Side-chain changes in a minibinder against a bacterial DUF4065 domain-containing protein

The site on this bacterial DUF4065 domain-containing protein posed a problem of mixed chemistry. Acidic and basic side chains lay among aromatic and aliphatic ones, so a binder had to cover nonpolar surface without leaving polar groups buried and unpaired. Nothing here was measured, and every structure and outcome came from computational prediction.

Target sequence: MQTKEDYFKSFLVLLNNSYQDVAEEHTGKRAYPKLTFVEIMKLLFFTCVLEKKLLSTFDEWVALPKGPVEDDSYGFLKVNKGFMQECHESGVSGNAPDCCTDDEVTILLKEAISSLKGNENELLRRKEDYLVEVSHRWEAWRKPFMEALKSNRRASAMDTNEILNERCYI

Starting binder sequence: MIKILTEEEVKEIVAQMSEEEFEELRKEYFKAVDIVDGIVERNDLQSPSAKRSNRRFANLFRLFMKAVEKFYN

Computed backbone of the complex, before any changes:
């Protein structure tokens, strides 16, 4: 059985390939995107709101000052800081890594990242501040975040049902 | 101590806001986001300095969200 971590690795590989495609379209060159962890988390959030069936897999969202964060996936980034660079150095095929197969969730990820790549807001060319600003439009983030801040707590869990039912701002 | 703005005060401020003032608000908002993010990262939420920063953020957040309605339409 594939785990959330396996699917997050697939997301990172697919995201890296999509960034390189966009870079090649605009500059003629493929290049490693050097994304911040904040950028990766916002892009994962946007991927999930573009294909909401993915919320069953990426299901532990917390409201932090720089927008929604998927807690388990962020934990992976903190432990495996070089993973995306290693994916870039090993190839650019856009296929899932060896730990992931072409199962239903991987197919949904491919579809969602294709939507992210073609998004009219050009999300794969935006910097951290823009992505954070857009993520702040979700009431599903604002409500638990402001409750945590008012109570002087570090973070508050986001309600996946509220994410599922809210309009999409991208 | 930073005074929390009322809803009426927020509406009045944004109603009178120019595009130049909005850009300054946006810059101040994201500076405040960085400060609060640092406070959360350090788990320093109970200090008087952190409480002042959180109150400043609360005002900037409410102003920015109202201003976005005006300037991004």

The binder met the target with its second and third helices and the loop between them. Each new design was compared with the working design, meaning the best one up to that point.

1. The first design combined R26→E and Y29→F in helix 2. Binder R26 had formed a salt bridge with target E133, while Y29 had rested against target H136 and hydrogen bonded to it. Predicted affinity was lower, and the complex could not be modelled reliably. One change placed a negative charge near an acid and the other removed a hydrogen-bonding hydroxyl, so either or both could have been responsible.

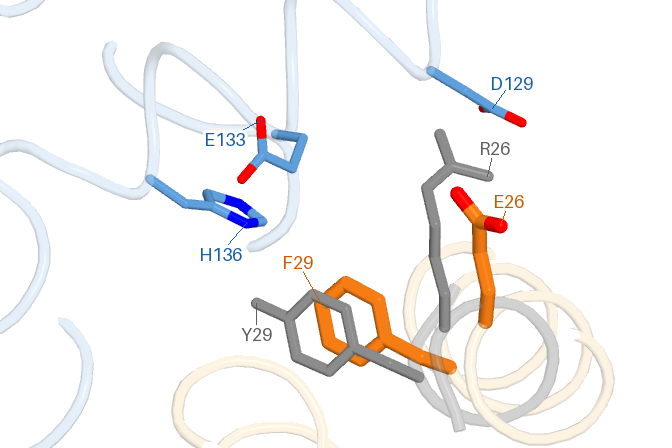
R26→E and Y29→F near target D129, E133 and H136, with old side chains in gray, new ones in orange and target residues in blue. These views use one predicted model apiece and draw its polar contacts as dashes; the text counts only contacts that most of the models share.

2. The change E41→D shortened an acidic side chain in helix 2 that had only grazed target R154. Computed binding stayed about level, and the change was not kept. D41 had no consistent contact with the target, although binder M65 now met target H136. The original brush with the arginine probably contributed little.

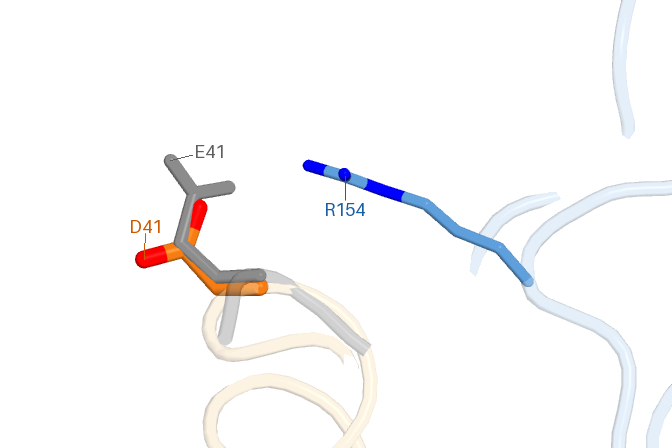
E41→D beside target R154.

3. In helix 2, F30→H replaced a phenyl ring that had lain against target V132 and E133. This design was superior by the score and became the working design. H30 lay against target D129 and E133 and formed a hydrogen bond to E133, while binder V33 gained contact with target H136. An imidazole likely suited this acidic patch because it offered both a flat ring and a hydrogen bond donor.

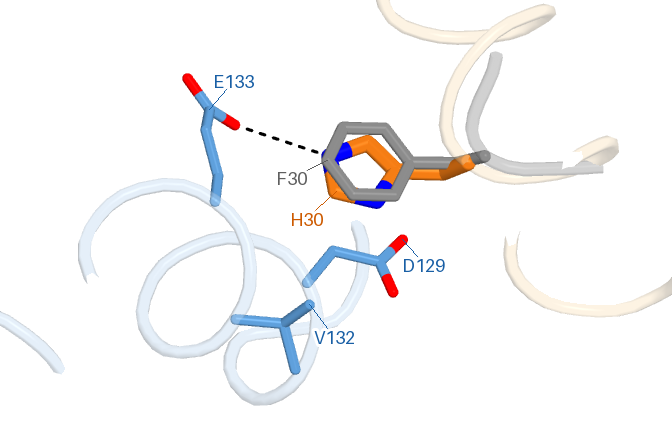
F30→H with target D129, V132 and E133.

4. The loop residue N43, at the fringe of target R154, underwent the change N43→D. The calculation was essentially indifferent, and asparagine was retained. D43 remained just as marginal, apparently too loosely engaged to profit from the opposite charge. Elsewhere, binder F61 reached target M146, and binder Q46 stopped packing against target N152.

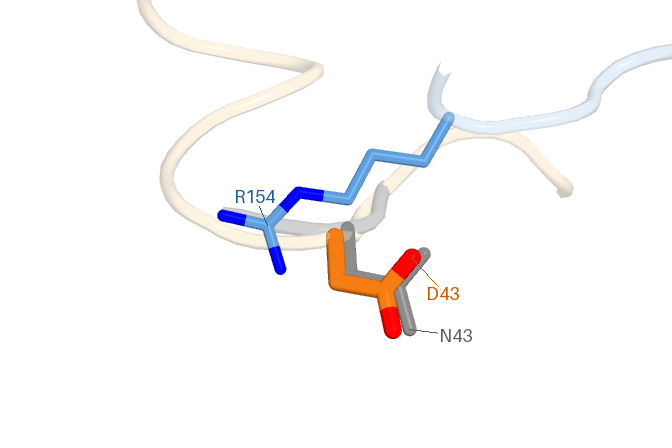
N43→D beside target R154.

5. In helix 3, F64→N put a small amide in place of a ring that had covered part of target E133. Computed binding went down, so F64 stayed. N64 did form a hydrogen bond to E133, and binder N43 settled against target R154. The new bond seemingly could not repay the loss of a broad packing surface.

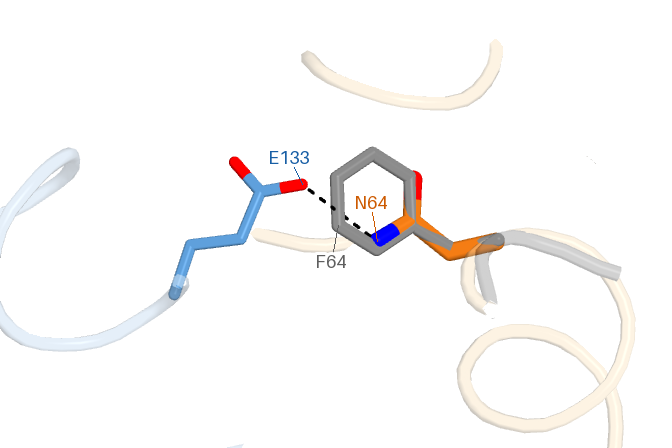
F64→N next to target E133.

6. Two helix 3 changes, F64→K and V68→Y, were made together. F64 had packed against target E133, whereas V68 had just skimmed target R137. The pair was disfavored by the calculation and was discarded. Both new side chains made only glancing contact with E133, and binder V33 lost target H136. This design alone could not apportion the cost between the changes.

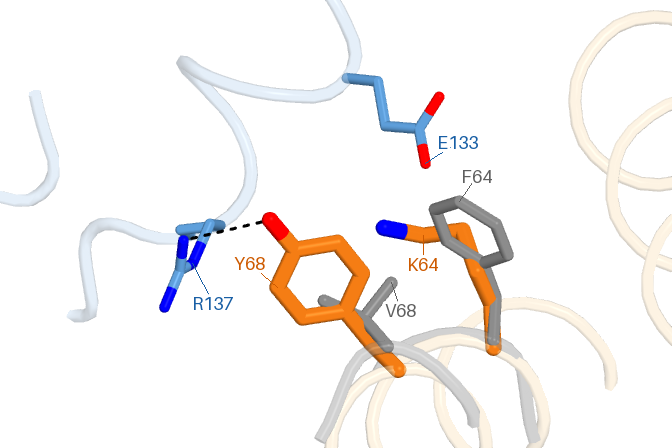
F64→K and V68→Y near target E133 and R137.

7. F64→K was then made by itself, again removing the ring from target E133. It was predicted to be damaging and was not adopted. K64 scarcely met the glutamate and formed no salt bridge, and binder V33 again lost target H136. The lysine was therefore sufficient for a loss without V68→Y. Together with the asparagine result, this suggested that position 64 served best as a packing surface, even beside an acid.

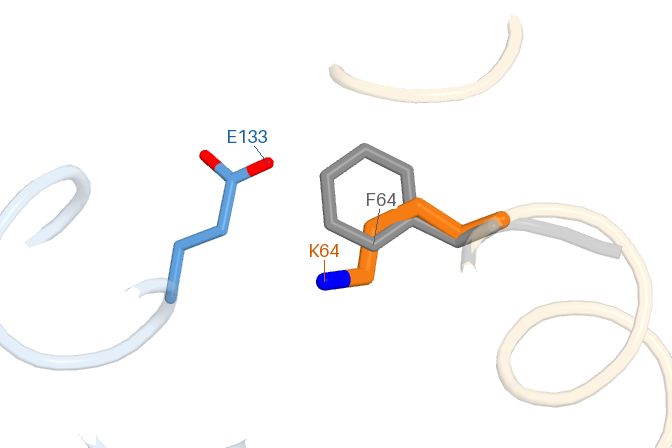
F64→K next to target E133.

8. The change Y29→E removed the helix 2 tyrosine that had both packed against target H136 and hydrogen bonded to it. Predicted affinity was far lower, and Y29 was kept. No dependable binding arrangement emerged, so new contacts could not be assigned. The likely costs were the loss of the ring and its hydroxyl, and the arrival of a carboxylate near an already acidic stretch of the target.

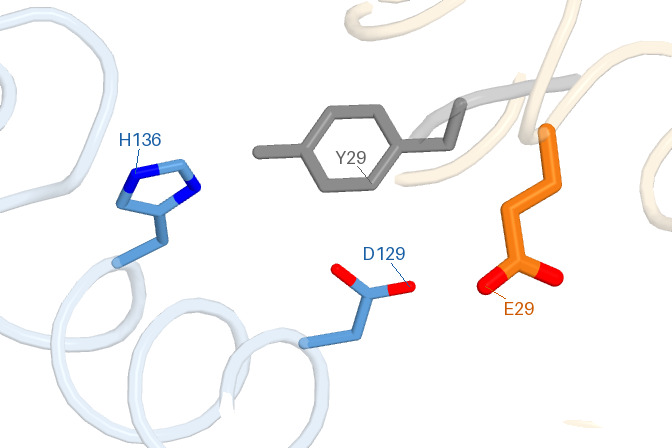
Y29→E, superimposed on the working design's pose, with target D129 and H136.

9. In the loop, L45→V trimmed a side chain that had nestled against target N152, R153 and R154. The change was predicted to be tolerated, but brought no clear gain and was left out. V45 touched the same residues, suggesting that a smaller aliphatic group could do the same job. Nearby, binder N43 gained packing against target R154 and binder Q46 lost it against target N152.

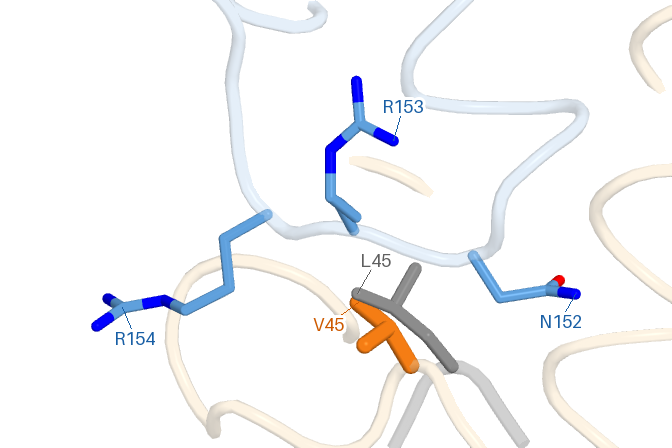
L45→V against target N152, R153 and R154.

10. This design paired N54→H with Y72→L, both in helix 3. N54 had rested on target L149. Y72, hydrogen bonded to target E133 at the start, had no persistent contact in the working design. The calculation favored the pair, and both changes were carried forward. H54 still rested on L149, and L72 lightly brushed E133. A ring may have covered the leucine better than an amide did, but the contacts revealed little, and neither change could be credited separately.

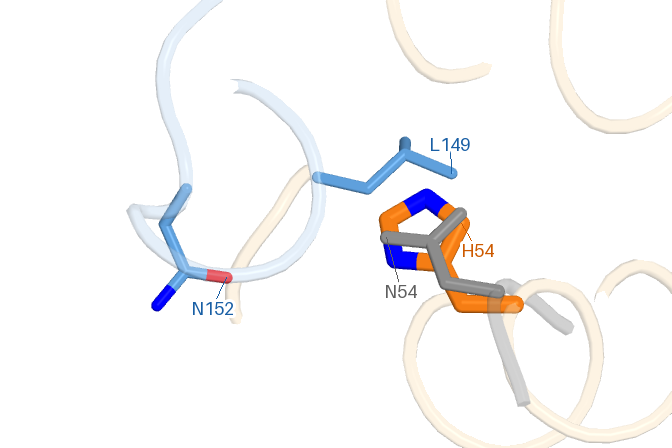
N54→H near target L149 and N152.

11. The change F61→W enlarged a helix 3 ring that had packed against target W141 and R142. Predicted affinity was about the same, and the working design stood. W61 hydrogen bonded to the backbone of target H136 and lay against target R142 and M146, but no longer W141. Binder F57 shifted from target L149 to W141 and M146, binder V36 picked up L149, and binder R26 lost packing against target E133. The bulky indole appeared to redistribute contacts without a net benefit.

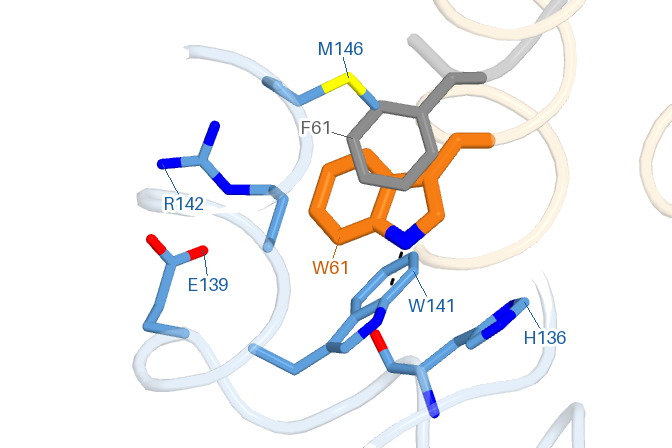
F61→W among target H136, W141, R142 and M146.

12. At the same position, F61→L substituted a smaller, branched side chain for the ring that had met target W141 and R142. Computed binding went up, and this became the working design. L61 kept both contacts and added target M146, although binder R26 packed less closely against target E133. Since tryptophan had also reached M146 without a gain, the likely advantage was a shape that fitted all three neighbors at once.

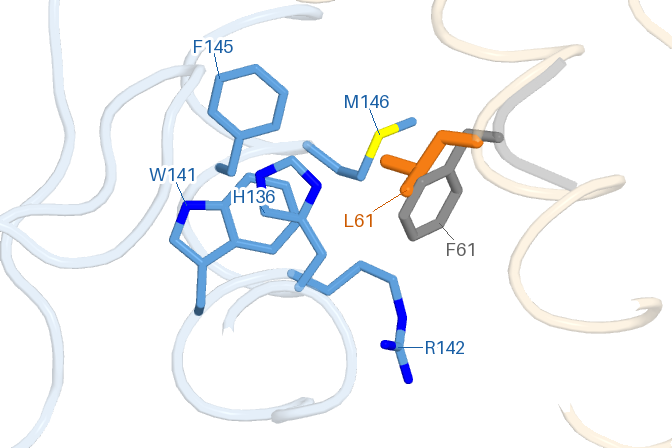
F61→L among target W141, R142, F145 and M146.

13. V33→I added a carbon to a helix 2 side chain that had leaned on target K66. The design was neither superior nor inferior by the score, and valine remained. I33 touched target K66 and H136, and binder K51 reached target N152, but binder Y29 lost its packing against H136. The gains and the loss may have cancelled.

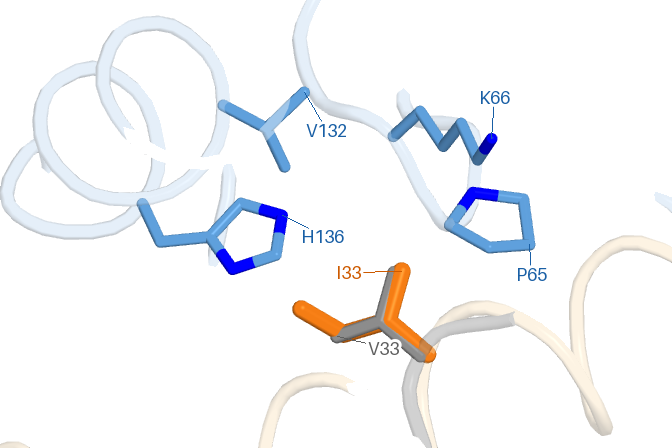
V33→I with target P65, K66, V132 and H136.

14. The change L45→K introduced a charge where the loop leucine had met target N152, R153 and R154. This design was inferior by the score and was set aside. K45 touched the same residues, so the contacts alone did not explain the drop. Repulsion from the two arginines was a plausible cause, consistent with the tolerance of uncharged valine.

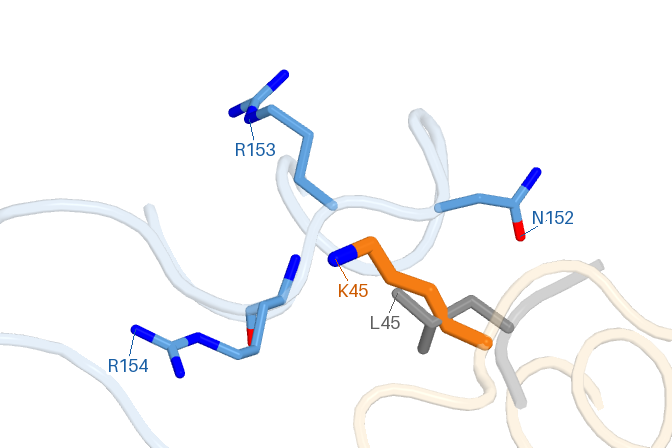
L45→K against target N152, R153 and R154.

15. In helix 3, V68→T placed a hydroxyl on a side chain that had only skirted target R137. Computed binding hardly moved, and the change was not retained. T68 made no lasting contact with the target, as might be expected at the edge of the interface.

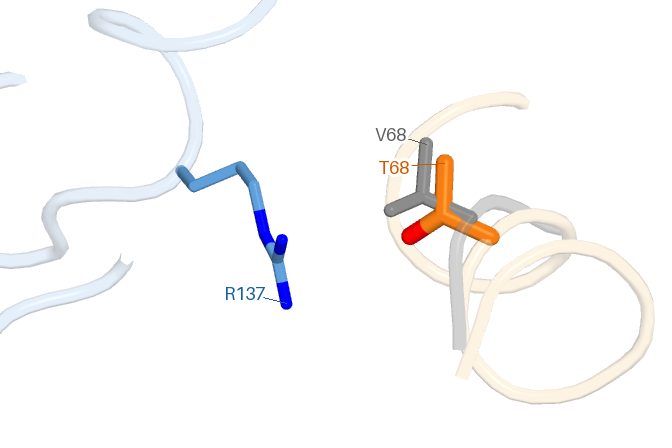
V68→T near target R137.

The best design overall was design 12, carrying F30→H, N54→H, F61→L and Y72→L. It was far superior to the starting binder by the score, and its interface was predicted with confidence.

Final binder sequence: MIKILTEEEVKEIVAQMSEEEFEELRKEYHKAVDIVDGIVERNDLQSPSAKRSHRRFANLLRLFMKAVEKFLN

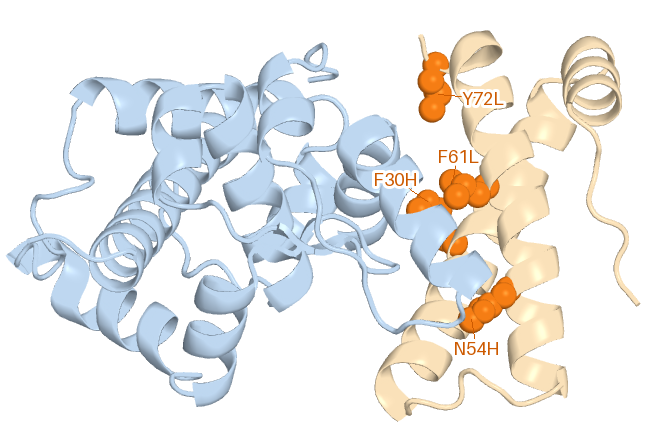
The final complex, with the target in pale blue, the binder in pale orange and the side chains that differed from the start as orange spheres.

For this target, the predictions favored rings around the acidic helix: tyrosine at binder position 29 against target H136, a hydrogen-bonding histidine at 30 against target D129 and E133, and phenylalanine at 64 against E133. They favored leucine over larger aromatics at binder position 61, beside target W141, R142 and M146, and an uncharged aliphatic side chain at 45, against the arginine-bearing loop. Binder H54 and L72 were supported only as a pair. The final model also held salt bridges from binder R26 to target E133 and from binder D34 to target K66, with further packing from binder V33, V36, D37, V40, Q46, F57 and M65. Modest changes at binder positions 33, 41, 43 and 68 made little difference. The calculations argued against glutamate at 29 above all, and also against asparagine or lysine at 64, lysine at 45, and the combination of R26→E with Y29→F.